The target is the ribonuclease P protein component from Lutibacter.

Target sequence: MRSILGKEEKLKHRKLIEQLFKEGLRINSNGIQLVYLKIQHKGTFPIKVGFSVPKRIMKLAVDRNRLKRRMREVYRKNKHLFYKNISEQYIFMFIYTAKDELKYLEIEELILNLQLKFINKIEENEKKI

Starting minibinder sequence: MTYDEYVKKLKLNSEEKGVFLLGFYFGGGKEAEKKFKKFKAKGDLDKFFKEAMKKAAEDLFLL

Modelled complex:
């Protein structure tokens, strides 16, 4: 199965990002945080996603970009797990919060943990038919 | 101090939680608390948010 993070899956619009931080809910996994919001957006994909590594956490741009790419790749590989359990559109932001540079497998574990926590949260909130 | 501890300390309502979250992550907790109180007292939380968004923009690939 080809797992591609397409242009329409990327959270690029400043207005949506502002709404996400003003209204979003958050889940922690000891080193990466997911901020999410149920909101209709343009396009057919269930989730628009962004990745952030704050300068306060990681001072060198090369390190921040490398970590963003690792988080993006982990999400791309596993995005089908997020899609299976939602019937509504969402916007996501993964925020790196660990003080040390995590390796790919460590990031994968944290993002998969966030996936489980996300599913539990939305099963409580999403209505059945 | 964690974000959740600041939420309780500052008694943030739902809008304030999101506004403060951005400042917390990109500015650090103590600085975010100081600026949040300052701008809230002046009725200008939109300015607090705009300043925090400006700091966050360098990490977002939308710029």

However plausible they look, the structures and binding effects described here were all computed, and none was measured.

## Mutant 1: D59L

The starting design served as the first reference, the design to beat. The model could not place it reliably on the target, so the partners of binder D59, in helix 4, were unknown. The binder carrying D59L underperformed the reference in predicted binding. It had no trustworthy placement either, leaving the cost of trading an acid for a hydrophobic side chain unexplained.

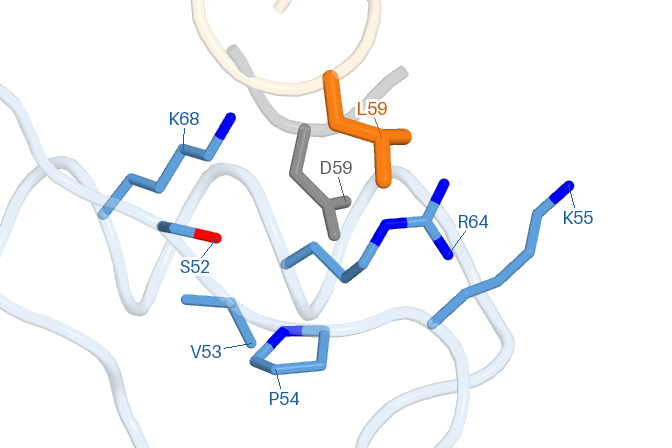
D59L with target S52, V53, K55 and K68, showing the old side chain in gray, the new one in orange and target residues in blue. Here and below, any dashes link polar atoms that lie close in one sampled model; the discussion ignores those that don't recur across predictions.

## Mutant 2: F61W

F61W enlarged an aromatic side chain in helix 4 whose contacts were also unknown. Predicted binding after the mutation was about the same. The binder's position remained uncertain, and F61 stayed.

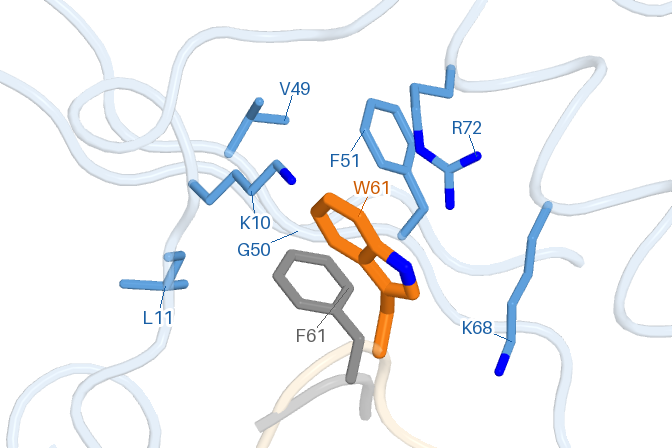
F61W with nearby target residues, including L11, F51, K68 and R72.

## Mutant 3: G18A

G18A added a methyl group to a helix 2 glycine with no assigned partners. Per the model, it probably impaired recognition of the target. Alanine usually suits a helix better than glycine does, but without a dependable complex the loss could not be traced.

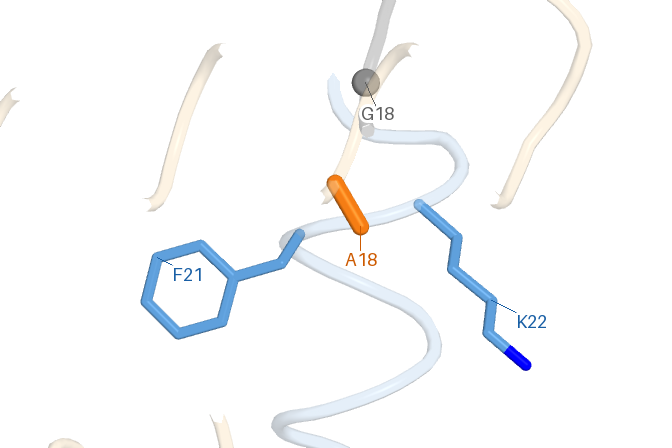
G18A beside target F21 and K22.

## Mutant 4: G28L

G28L put a bulky side chain on a loop glycine, again with no known contacts. The predicted effect on binding, judged against the reference, was a reduction. No clear binding mode emerged, though the loop may have needed glycine's flexibility.

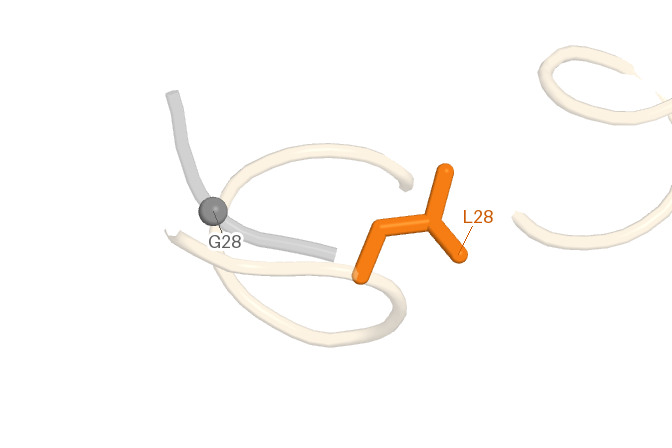
G28L, with the old binder overlaid on the new pose and no target residue near enough to draw.

## Mutant 5: D4E

D4E lengthened an acidic side chain in helix 1 whose partners were unresolved. With it, the model suggested, the binder might well hold the target less avidly. The charge was unchanged, and there were no reliable contacts to explain the difference.

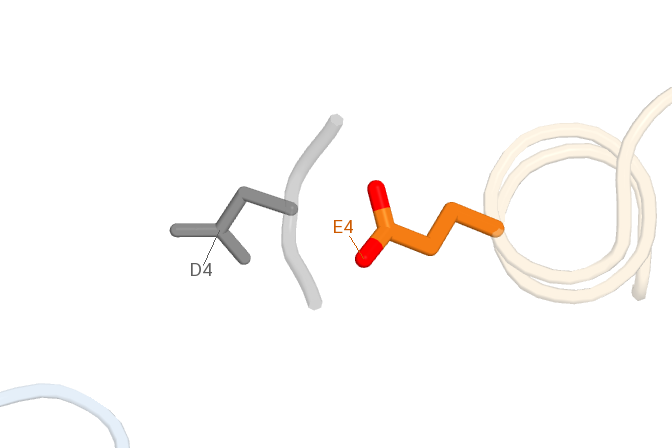
D4E, with the old binder overlaid on the new pose and no target residue within drawing range.

## Mutant 6: E15D

E15D shortened an acid in helix 2, likewise without established contacts. The binder carrying it roughly matched the reference in predicted binding. Its placement was still unsettled, and the mutation was not kept.

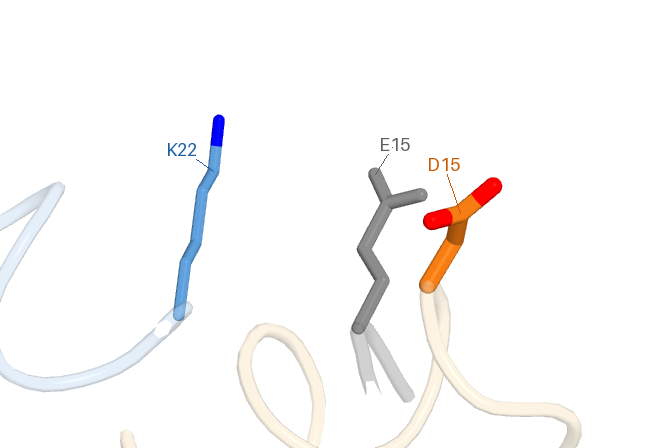
E15D with target K22.

## Mutant 7: G18D and L21A

This mutant changed two helix 2 residues with unknown partners: G18D added a charge and L21A trimmed a hydrophobic side chain. Computed binding after the pair was weaker. The complex remained ill defined, and neither mutation could be blamed individually.

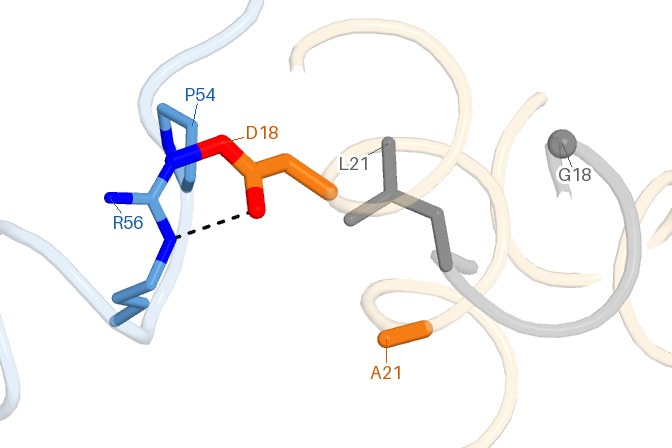
L21A and G18D with target P54 and R56, the old binder overlaid on the new pose.

## Mutant 8: L63Q

L63Q replaced the binder's last residue, a loop leucine with no assignable contacts, with a polar amide. According to the model, it probably enhanced recognition of the target.

The binder now took up a well-defined position. Its Q63 lay against target G50 and F51 and hydrogen-bonded to the F51 backbone, while its own backbone bonded to target R72. An amide can pair with exposed backbone in a way that leucine's side chain cannot, which may have helped settle the tail. This mutant became the reference.

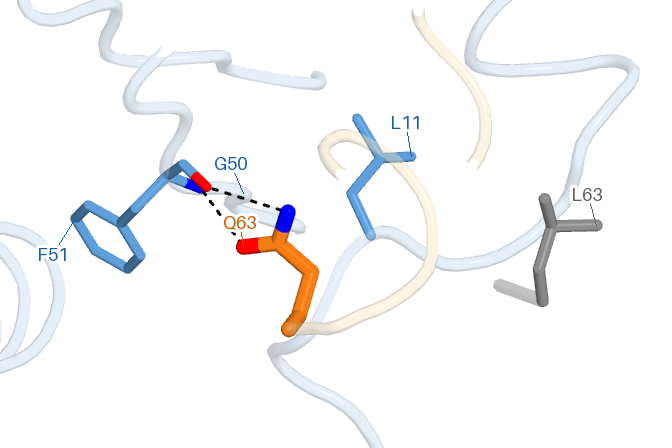
L63Q with target L11, G50 and F51, the old binder overlaid on the new pose.

## Mutant 9: D59Y

D59Y put an aromatic ring in place of the helix 4 aspartate. Binder D59 had rested against target S52, hydrogen-bonded to it and to the V53 backbone, and held target K68 through a salt bridge and a backbone hydrogen bond. The predicted effect on binding was a large reduction.

The model could no longer place the binder with confidence. Since leucine had also fared worse here, the site probably favored a compact carboxylate able to serve several polar partners at once.

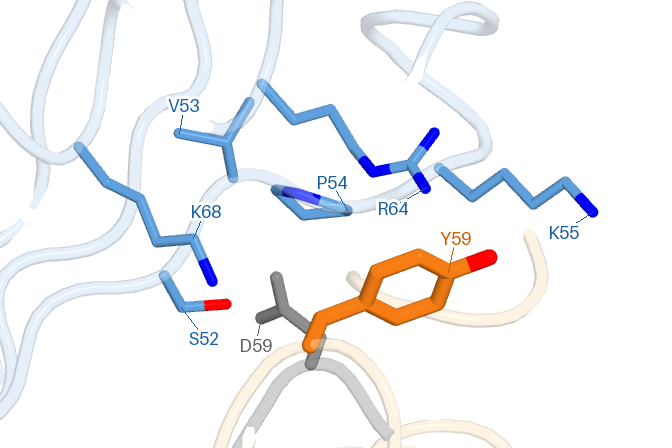
D59Y among target S52, V53, P54, K55, R64 and K68.

## Mutant 10: L21E

L21E introduced an acid in helix 2, where the binder's leucine had leaned on target F21 and R26. With this mutation, the modelled binder might well grip the target less avidly. Its position became uncertain. Glutamate could in principle pair with the arginine, but a charge was probably a poor neighbor for the phenyl ring.

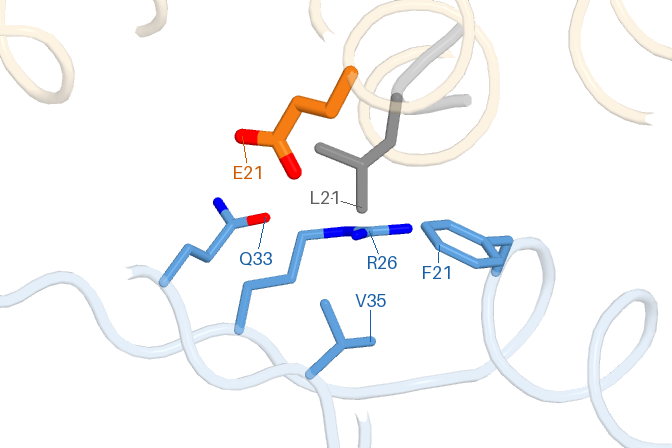
L21E with target F21, R26, Q33 and V35.

## Mutant 11: D46E and A57E

D46E and A57E came together in helix 4. Binder D46 had only grazed target K22, and A57 had no lasting contact. The binder carrying both outperformed the reference in predicted binding.

Its E46 formed a salt bridge with target K22, and E57 formed one with target R14. Elsewhere, binder K50 paired with target E18, and binder D59 settled against target V53. The glutamates seemed long enough to reach the basic side chains, although their separate shares of the gain were unknown. Both were carried into the new reference.

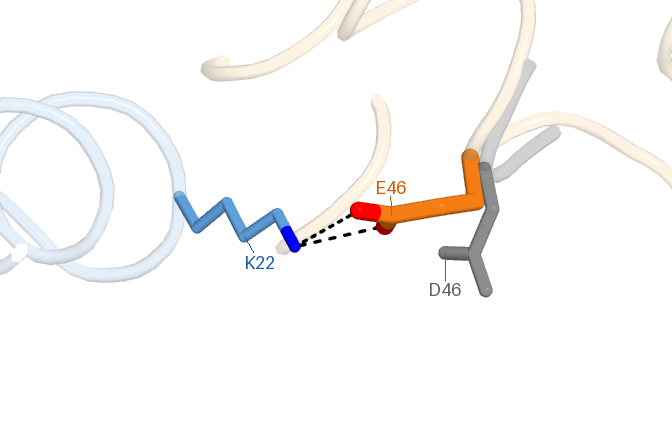
D46E beside target K22.

## Mutant 12: F49D

F49D removed a helix 4 ring that had nestled against target E18, F21 and K22. Predicted binding after the mutation was far weaker, and no reliable complex remained. Aspartate probably could not replace the ring's broad nonpolar contact, and it may also have been repelled by target E18.

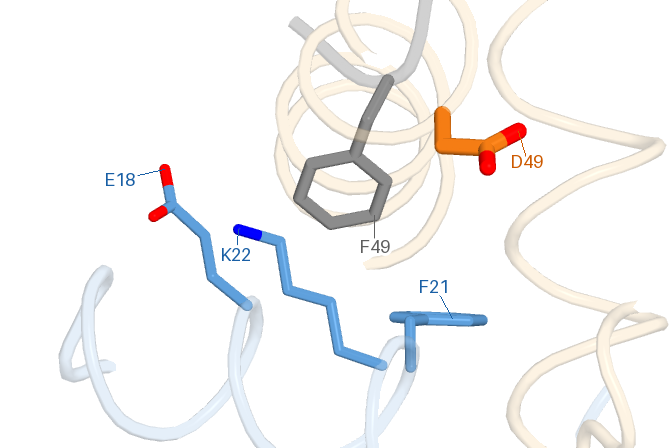
F49D with target E18, F21 and K22, the mutant overlaid on the earlier design's pose.

## Mutant 13: G27F

G27F added a large ring in helix 2, where the glycine had just brushed target R56. Per the model, it probably enhanced recognition of the target by a wide margin.

Binder F27 itself still made only glancing contact with R56, so direct contacts did not explain the gain. Nearby, binder Y25 left target T97 and packed against target F21, Q33 and V35. Binder L21 lost its contact with target F21, and binder K50 its bridge to target E18. The ring may have acted indirectly, by steadying helix 2 or shifting how it sat. This mutant became the reference.

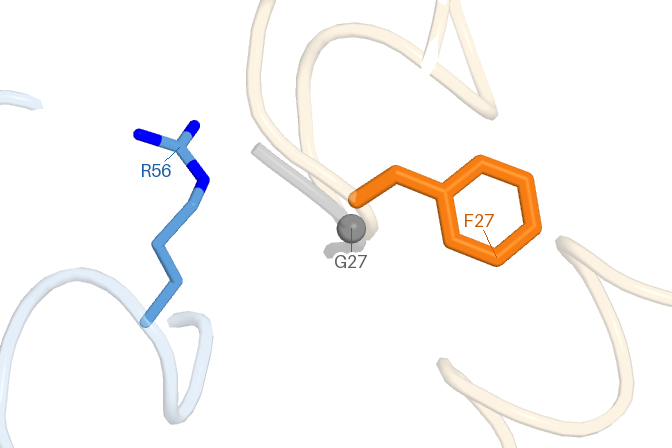
G27F beside target R56.

## Mutant 14: E57D

E57D shortened the helix 4 acid that paired with target R14. Judged against the reference, the computed effect on binding was a reduction. The salt bridge survived, so the contacts offered no clear explanation, though the shorter side chain may have reached the arginine with poorer geometry.

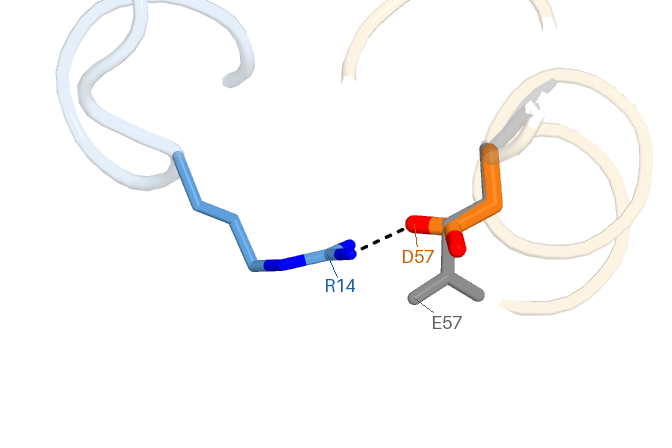
E57D with target R14.

## Mutant 15: E46G

E46G stripped away the helix 4 side chain that bridged to target K22. With it, the prediction ran, the binder might well hold the target far less avidly.

Binder G46 made no stable contact. Binder F49 also lost target F21, E58 lost its bridge to target K55, and D59 stopped packing against target V53. New contacts, from binder F26 to target S52 and from binder M53 and L60 to target I17, did not compensate. Besides removing a charge pair, glycine may have loosened the helix.

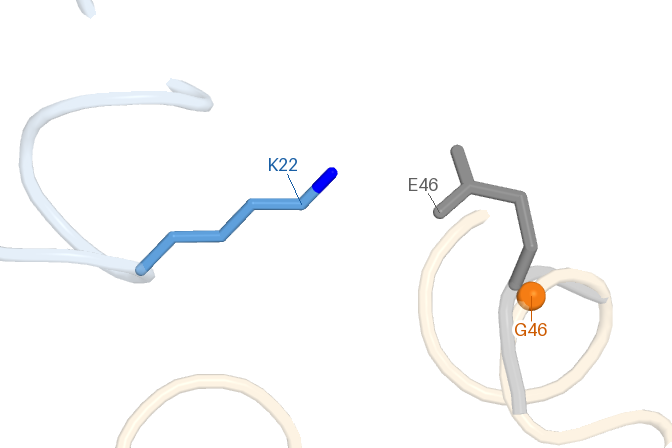
E46G with target K22.

## Mutant 16: D4K

D4K reversed the charge of a helix 1 residue that formed a salt bridge with target R26. The binder carrying it fell far short of the reference in predicted binding.

Binder K4 found no steady partner, probably because the arginine repelled it. Binder D59 shifted from target S52 toward P54 and the K55 backbone, while binder M53 picked up target I17. Glutamate had also fared worse at position 4, albeit in the starting design, so length may have mattered along with charge.

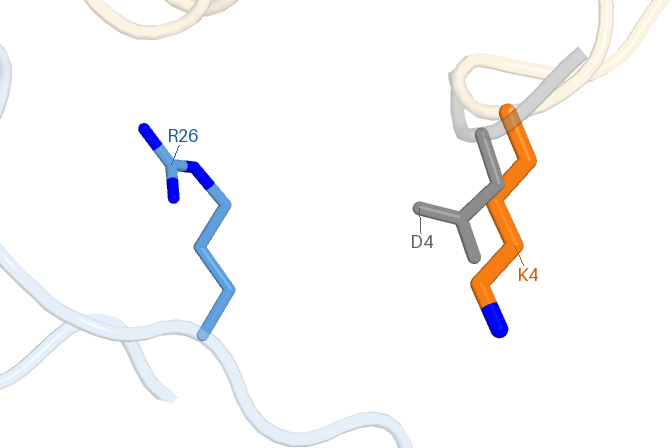
D4K with target R26.

## Mutant 17: G18E

G18E placed a long acid in helix 2, where the binder's glycine had lightly touched target F21 and K22. Modelled binding afterward was much weaker, and the binder lost its defined position. Given that even alanine had been unfavorable earlier, the likeliest reason was a lack of room for a side chain.

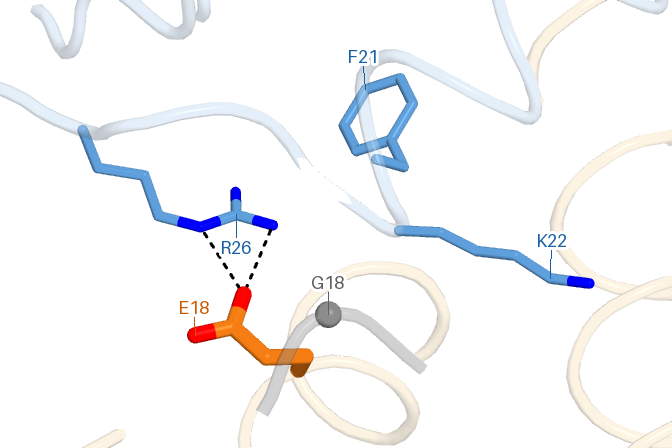
G18E with target F21, K22 and R26.

## Mutant 18: G18Q and D59S

G18Q changed that same glycine beside target F21 and K22, while D59S replaced the aspartate engaging target S52, V53 and K68. According to the model, the pair probably impaired recognition of the target severely.

Binder Q18 lay against target K22 and hydrogen-bonded to R26 and the G24 backbone. Binder S59 kept the hydrogen bond to target S52 and the backbone bond to K68, but lost the salt bridge and the V53 contacts. Binder Y25 slipped from target F21 and V35 to T97, and binder F24 lost its backbone bond to target R56. Binder K50 and M53 gained target E18 and F21, respectively. A displaced helix 2, the missing charge or both could have outweighed the new contacts.

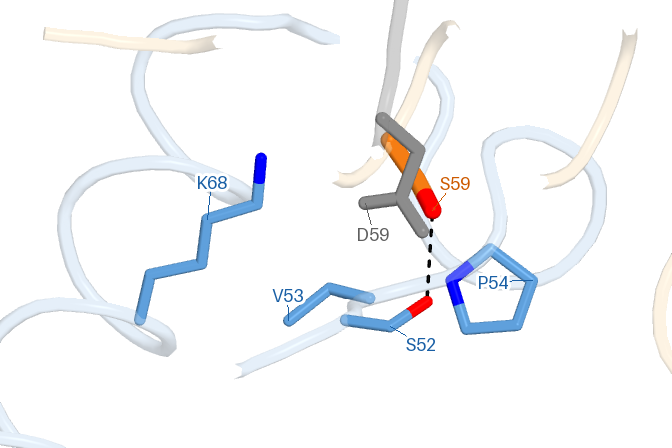
D59S with target S52, V53, P54 and K68.

## The final design

The best design in the series was mutant 13, which carried G27F, D46E, A57E and L63Q. It was predicted to bind far better than the start, with a confidently modelled interface.

Final sequence: MTYDEYVKKLKLNSEEKGVFLLGFYFFGGKEAEKKFKKFKAKGDLEKFFKEAMKKAEEDLFLQ

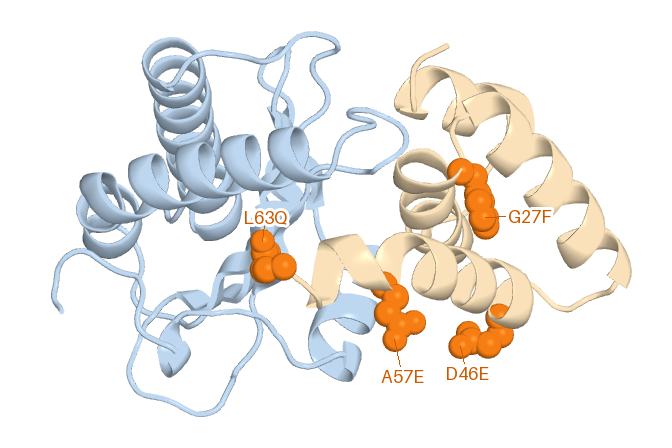
The whole final complex, with the target in pale blue, the binder in pale orange and side chains that differ from the start as orange spheres.

## What this target wants

The predictions favored a hydrophobic center built around target F21, which binder L22, Y25, F49 and L60 all touched. Binder Y25 also reached target V35 and I95 and hydrogen-bonded to Q33, while the backbones of F24 and Y25 bonded to target R56. Binder F26, M53 and F61 extended the nonpolar surface.

Around that center, they favored acids facing the target's basic residues: binder D4 with target R26, E46 with K22, E57 with R14, E58 with K55, and D59 with K68. Among the variants tried, aspartate did best at binder positions 4 and 59, and glutamate at 46 and 57. Phenylalanine at 27 and glutamine at 63 were also preferred, although neither was a main contact in the final complex.

The predictions argued against acids at binder positions 21 and 49, a positive charge at 4, glycine at 46, leucine at 28 and bulky side chains at 59. Binder position 18 was best left as glycine, since every mutant with a side chain there fared worse.